Mutating an antibody Fv against a Thiomonas protein

The target is a putative bacteriophage related protein from unclassified Thiomonas: MQHQTAHTDPRALLRKSQIIGGAGQQPLLPIKNTTFYALIQAGKFPAPKKIGRSSFWPAAEVFAAIEKLTAEG

The starting Fv, with VH and VL each numbered sequentially: VH: QVQLQQPGAELVRPGASVKLSCKASGYTLLPVNFNWFKQRPDQGLEWIGRIFLLTGRTHYNQKFKDKAILTVDRSSSTAYMQLSSLTSEDSAVYYCTRSRFDVDRKELSEYWGQGTSVTVSS VL: DVVMTQTPLSLPVSLGDQASISCRSSQTLVNSDGDNALHWYLQKPGQSPKLLIYKASNRASGVPDRFSGSGSGTDFTLKISRVEAEDLGVYFCSQNLNNTVTFGGGTKLEIK

Predicted starting complex, target first:
Amino acid sequence: MQHQTAHTDPRALLRKSQIIGGAGQQPLLPIKNTTFYALIQAGKFPAPKKIGRSSFWPAAEVFAAIEKLTAEG
Amino acid sequence: QVQLQQPGAELVRPGASVKLSCKASGYTLLPVNFNWFKQRPDQGLEWIGRIFLLTGRTHYNQKFKDKAILTVDRSSSTAYMQLSSLTSEDSAVYYCTRSRFDVDRKELSEYWGQGTSVTVSS
Amino acid sequence: DVVMTQTPLSLPVSLGDQASISCRSSQTLVNSDGDNALHWYLQKPGQSPKLLIYKASNRASGVPDRFSGSGSGTDFTLKISRVEAEDLGVYFCSQNLNNTVTFGGGTKLEIK
Repeated sequence: MQHQTAHTDPRALLRKSQIIGGAGQQPLLPIKNTTFYALIQAGKFPAPKKIGRSSFWPAAEVFAAIEKLTAEG
Repeated sequence: QVQLQQPGAELVRPGASVKLSCKASGYTLLPVNFNWFKQRPDQGLEWIGRIFLLTGRTHYNQKFKDKAILTVDRSSSTAYMQLSSLTSEDSAVYYCTRSRFDVDRKELSEYWGQGTSVTVSS
Repeated sequence: DVVMTQTPLSLPVSLGDQASISCRSSQTLVNSDGDNALHWYLQKPGQSPKLLIYKASNRASGVPDRFSGSGSGTDFTLKISRVEAEDLGVYFCSQNLNNTVTFGGGTKLEIK
């Protein structure tokens, strides 16, 4: 069981399924796929790092973006 | 339906500390905020502080910065508040609240526990 | 510190009356999105507060349409078009802008 600790480690690289969920995965950000890409396009969520055909997000950037989306300011 | 479980009452002595718990029911949702409020009889609500479950980041009302310490346990979706150096002024009902994840409602206190009545008595 | 001032302190009504409660803040409550970070709660006797209105004018889920909120900036109003017995209790306005949260002193809606 990869564990709450693994997906809360700010040094990890996360895939989309570890962010918004998929195939039974618990999401960090429980939004639909289309909303996820709309946030990226609007500059409200970081663009992925591309490694070949795969997209990854540094976990620290993901956590900061999620916190900002939930803050009243 | 999210339910927040708080113990009903705590009886403590002056000068002691108490750690209040607030357990959210259901599965763990990490991008949510817990807020804590104090309500004394015939008085309004005072905000103590907020903690973001995912990161553990806190924001405190300056009035309570030396009184309260907020923590979370992400695996159990439980928020805690430790109150220290208790006096009769700390006798109150303490509410925990949790936000609903929603980009429009953000950190707003949507779900409320039933409160813990803390009585500081010699 | 943002100070929230509610009036009246006590509002005696007959069932079926219209009720109006005022909330004024010492600072503007307009957030960076242009919304008002002003919310209304009802605390019935022996219960925890429940959210009624968020961002000045949006009813929370399950809140009857006889409740309406209006206002912007520093002056806000909660109206109840026809008071029912279940509406009795203490109403609080609240702001949550910029990592602070403050409440008004409350308005007790009671039968005269």

All structures and outcomes here are computed, not measured, and each ranking reflects how a predictive model rates that mutant's interface.

1. What do VH L30V, VH F52L and VL L97T do together? The mutant ranks far worse than the starting design, which remains the template. Originally, VH F52 lies against target helix residues I66, E67 and T70, VH L30 grazes target T8 and L28, and VL L97 meets target G73. The mutant cannot be placed reliably, so the lost aromatic ring is only a suspect.

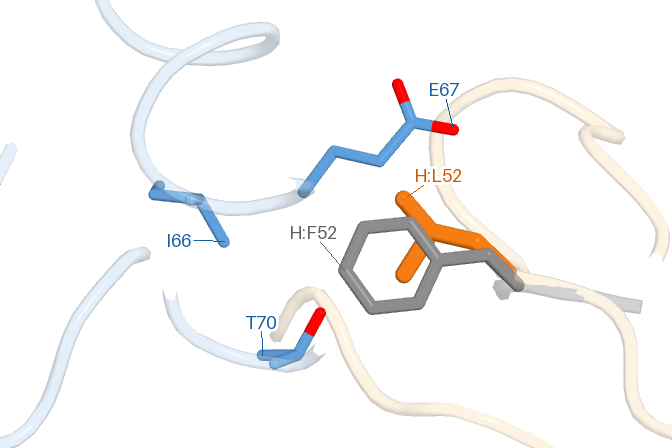
VH F52L is shown with the old side chain in gray, the new one in orange, and target I66, E67 and T70 in blue. Here and below, any dashes link polar atoms that lie close in one sampled model; the text counts only contacts that most of the models share.

2. How does VH K106Y fare? It ranks far worse. The lysine lies along target T70, A71 and E72, and with tyrosine no dependable pose emerges. A rigid ring may not fit where the flexible chain does.

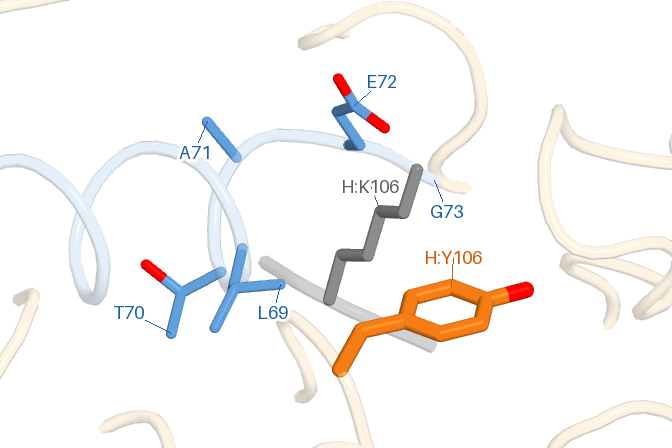
VH K106Y is shown beside target L69 through G73.

3. What comes of combining VH P31A, R100Y and F101W? This mutant ranks far better and becomes the template. VH Y100 rests on target T70, whereas the arginine had no stable partner. VH W101 gives up the phenylalanine's contacts with target L29, P30 and I31, but stays on T70 and adds a backbone-to-backbone hydrogen bond to it. VH A31 only brushes target L28, where proline packed, along with I66 and T70. The pose shifts, bringing VH D104 onto target I31 and K32, while VH E107 loses its backbone bond to T70. Aromatic packing around that threonine plausibly helps, though this mutant cannot separate the three mutations.

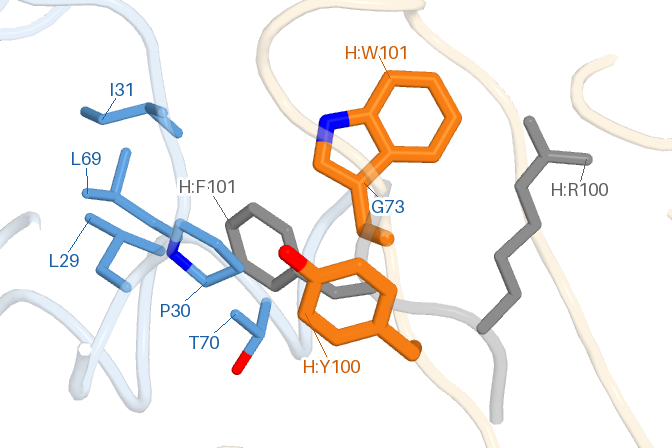
VH F101W and R100Y appear with target L29, P30, I31 and T70.

4. What about VH L30A and Y100K with VL K55S? The result ranks worse. VH K100 loses the tyrosine's hold on target T70, and the faint contacts of VH L30 with target T8 and VL K55 with target E72 vanish. The missing ring may matter most, outweighing a new hydrogen bond from VH H59 to target E67.

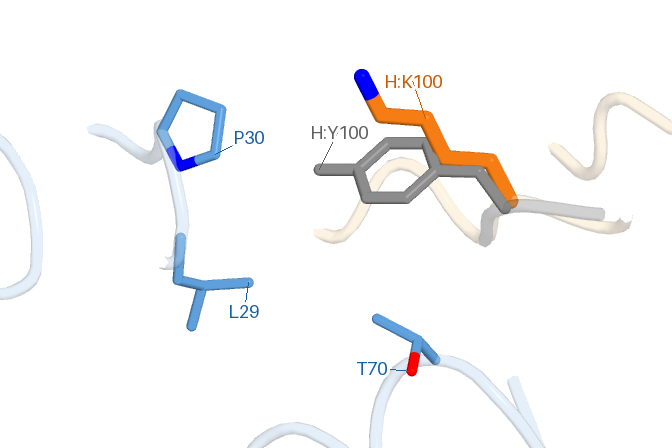
VH Y100K is drawn with target L29, P30 and T70.

5. Where do VH L29N, L30F and L54F lead? They rank worse than the template. VH N29 leaves target P30 to hydrogen-bond with Q4, VH F30 reaches target P27, and VH F54 meets the same target L28 and F63 as the leucine did. Trading a nonpolar contact for a polar one may be the cost, but the contacts do not settle it.

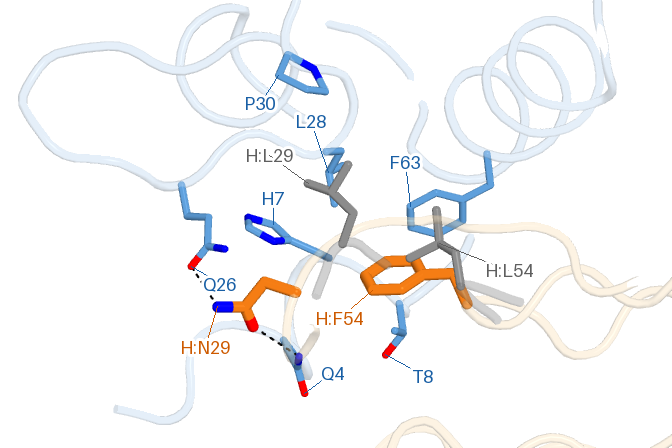
VH L54F and L29N appear with target Q4, L28, P30 and F63.

6. What happens with VH L29Y, F52T and Y100R? The mutant ranks far worse. VH Y29 adds target P27 to its P30 contact, but VH T52 replaces packing on target I66 and E67 with a hydrogen bond to E67, and VH R100 lets go of target T70. In the shifted pose, VH R57 loses its salt bridge to target E67 and VH D104 its bond to the target K32 backbone. Removing both rings from the helix probably outweighs the added loop contacts.

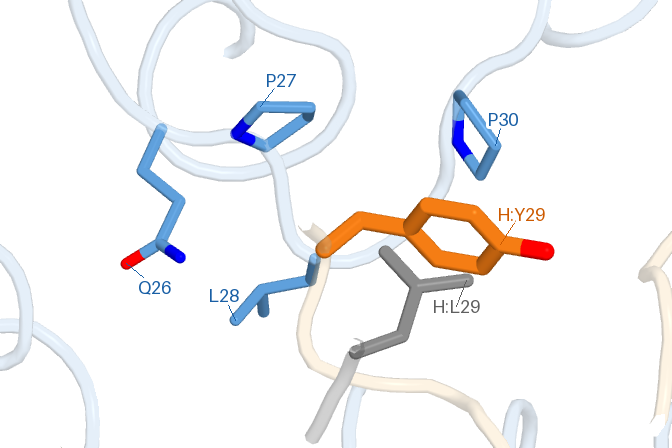
VH L29Y is shown with target Q26, P27, L28 and P30.

7. How do VH N33S, VH Y100G and VL N31R compare with the template? They rank far worse, and the model finds no trustworthy pose. VH N33 and VL N31 only skim the target beforehand, while VH Y100 sits on target T70. Glycine removes that side chain and may loosen CDR-H3, although the other mutations could contribute.

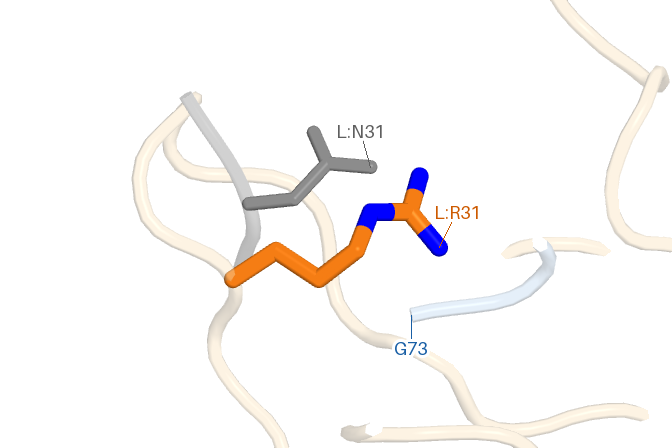
VL N31R is drawn with target G73.

8. Does VL D33A change anything? It ranks about the same and is not kept. Alanine drops the salt bridge to target K44, while VH Y100 picks up target P30. The bridge seems to add little, as is common when water competes for the charges.

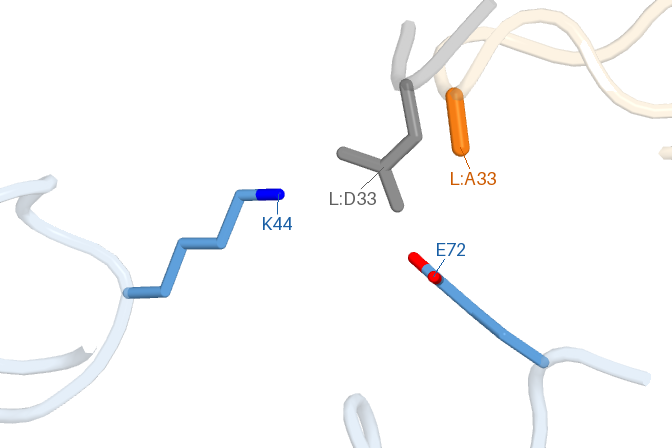
VL D33A appears with target K44 and E72.

9. And VL D33G? The ranking is again essentially unchanged, and the template stays. The bridge to target K44 disappears with nothing gained elsewhere, further suggesting that it is dispensable.

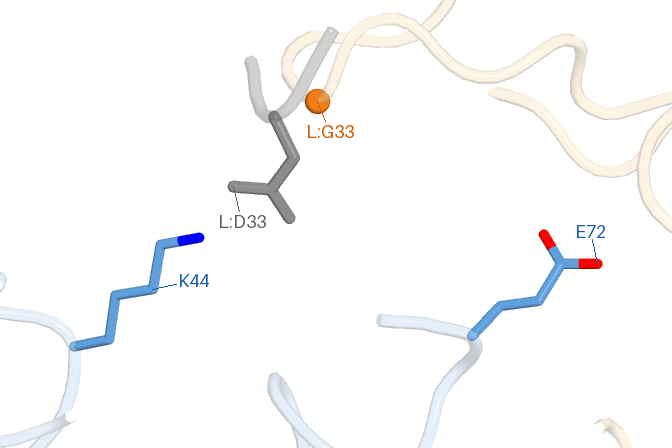
VL D33G appears with target K44 and E72.

10. What is the effect of VH T55S? It ranks better and is carried forward as the template. Threonine leans on target F63, whereas serine hydrogen-bonds to target E67. VH A31 gains a backbone hydrogen bond to target T70, VH F52 trades target I66 for A71, and VH L54 takes up I66. Shedding a methyl group may free the hydroxyl to reach the glutamate and let CDR-H2 settle along the helix.

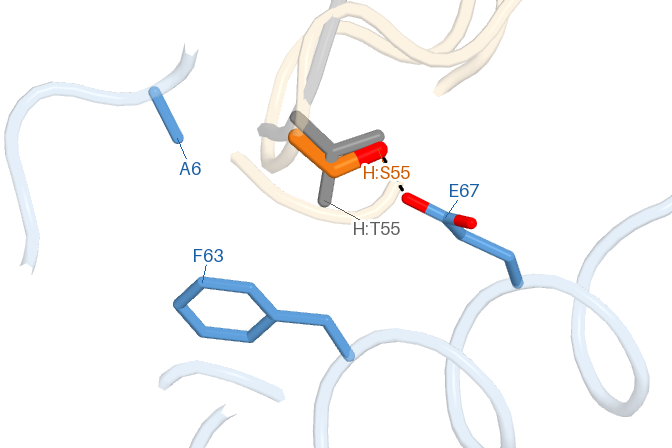
VH T55S is shown with target A6, F63 and E67.

11. What follows from VH F52I, G56S and Y100F? This combination ranks far worse. VH I52 keeps target E67 but loses A71, VH F100 comes off target T70, and VH position 56 has no lasting contact either way. The pose moves, breaking the hydrogen bonds from VH A31 and W101 to target T70 and from VH S55 to target E67. Hydrophobic character alone appears insufficient, though losing the glycine could also strain the loop.

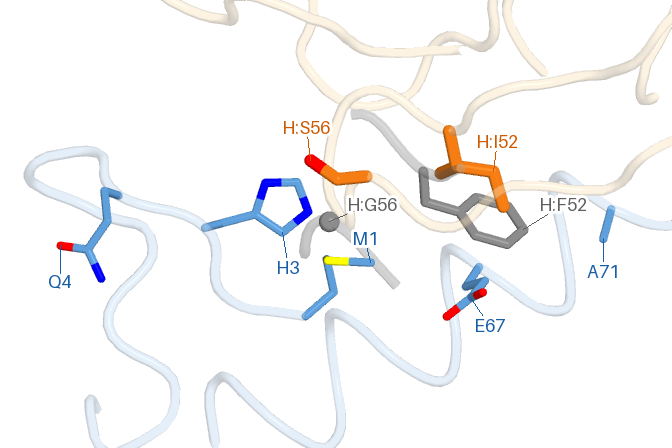
VH F52I and G56S are drawn with target M1, H3, Q4, E67 and A71.

12. What if VH A31P restores the original proline? The mutant ranks worse. Proline regains target L28 and keeps the backbone bond to target T70, so the contacts do not explain the drop. Its rigid ring may restrict CDR-H1.

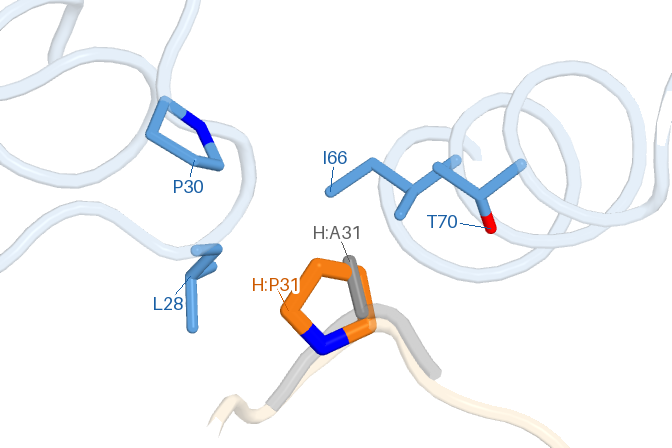
VH A31P appears with target L28, P30, I66 and T70.

13. How does VH W101L do? It ranks worse. Leucine preserves both the backbone bond and the packing at target T70, and even adds E72. The pose shifts, however, separating VH F52, L54 and S55 from target A71, I66 and E67, respectively. Tryptophan's bulk may hold the Fv at an angle that suits CDR-H2.

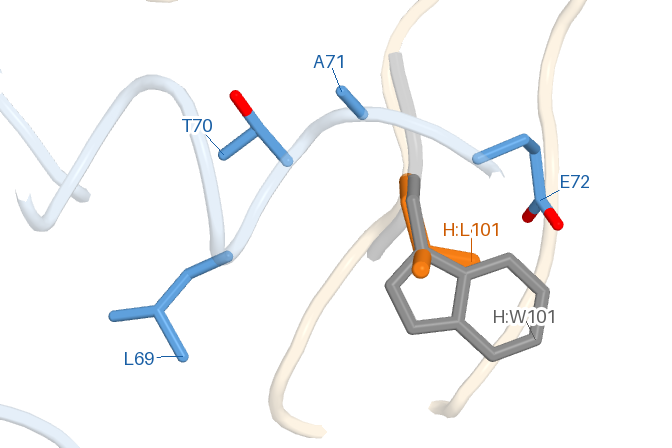
VH W101L is shown beside target L69 through E72.

14. What do VH A31H, VH W101S and VL N31L produce? A mutant that ranks far worse, with no reliable placement. In the template, both VH residues hydrogen-bond through their backbones to target T70, while VL N31 hardly reaches target G73. Enlarging the alanine while shrinking the tryptophan may spoil the fit around T70.

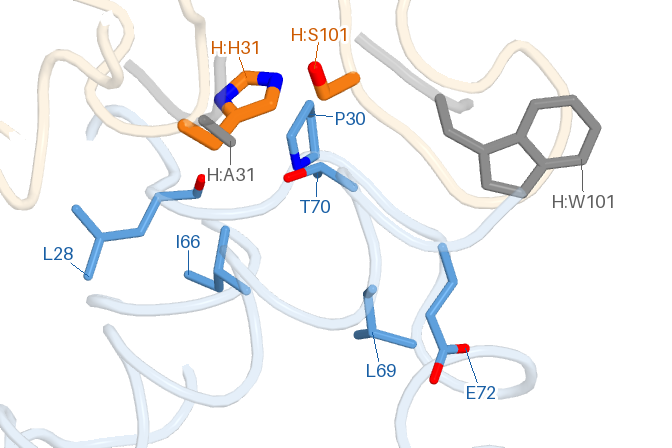
VH A31H and W101S appear with target L28, P30, I66 and T70.

15. How about VH S55A and Y100E with VL N31P? Together they rank far worse and leave the pose uncertain. Alanine lacks the hydroxyl that bonds to target E67, glutamate replaces the ring on target T70 with a negative charge near an acidic stretch, and proline could distort CDR-L1. Any of these might be responsible.

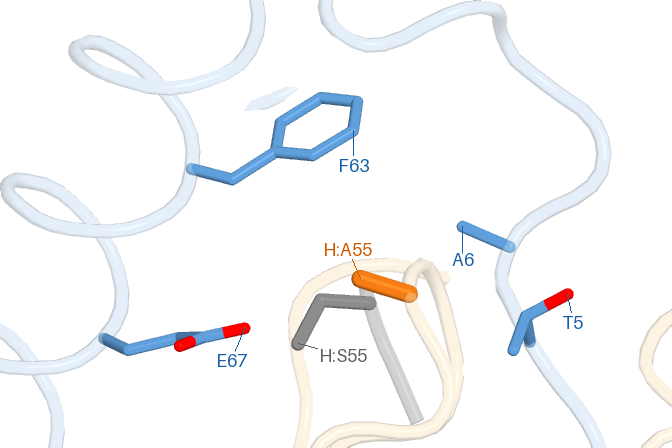
VH S55A is laid onto the template's pose, with target T5, A6, F63 and E67.

16. What does VH F52L do alone? It ranks worse. Leucine holds target E67 but not A71, and the pose changes. VH A31 and Y100 lose their contacts with target T70, and VH S55 its bond to E67. New hydrogen bonds from VH N33 and H59 apparently fail to compensate, suggesting that the flat ring helps seat the helix.

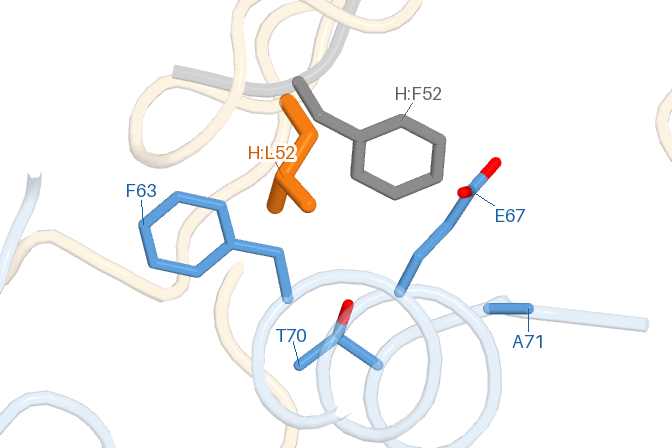
VH F52L is drawn with target F63, E67, T70 and A71.

17. Where does VL N99S land? It ranks roughly level with the template and is not adopted. A glancing contact with target A71 goes, while VH W101 and VL H39 gain contacts with target E72, an exchange that seems neutral.

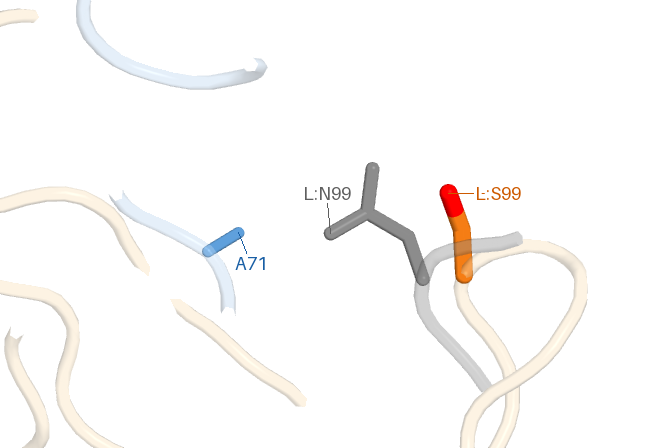
VL N99S is shown with target A71.

The best design overall is mutant 10, which carries VH P31A, T55S, R100Y and F101W. It ranks far better than the start and has a confidently predicted interface.

Its sequence: VH: QVQLQQPGAELVRPGASVKLSCKASGYTLLAVNFNWFKQRPDQGLEWIGRIFLLSGRTHYNQKFKDKAILTVDRSSSTAYMQLSSLTSEDSAVYYCTRSYWDVDRKELSEYWGQGTSVTVSS VL: DVVMTQTPLSLPVSLGDQASISCRSSQTLVNSDGDNALHWYLQKPGQSPKLLIYKASNRASGVPDRFSGSGSGTDFTLKISRVEAEDLGVYFCSQNLNNTVTFGGGTKLEIK

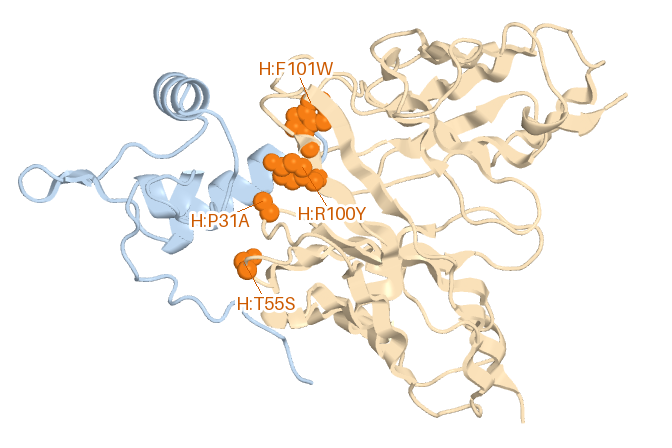
The final complex shows the target in pale blue, the binder in pale orange, and side chains that differ from the start as orange spheres.

What does this target want from a binder? The predictions favor a VH-led grip on the target helix from F63 to T70. Around target T70, they prefer tyrosine at VH 100, tryptophan at VH 101 and alanine over proline at VH 31, although the tyrosine is never tested alone. Along the helix, they favor an aromatic VH F52 and a small hydroxyl-bearing VH S55, alongside the nonpolar VH L54 and the salt bridge from VH R57 to target E67. VH L29 rests on target P30, and VH D104, never mutated, hydrogen-bonds to target K32 and T35. VL D33 and N99 appear to tolerate smaller residues. The predictions disfavor tyrosine at VH 106 in the starting design, and they consistently disfavor mutants that replace the rings at VH 52, 100 or 101 with nonaromatic side chains, even when new contacts form elsewhere.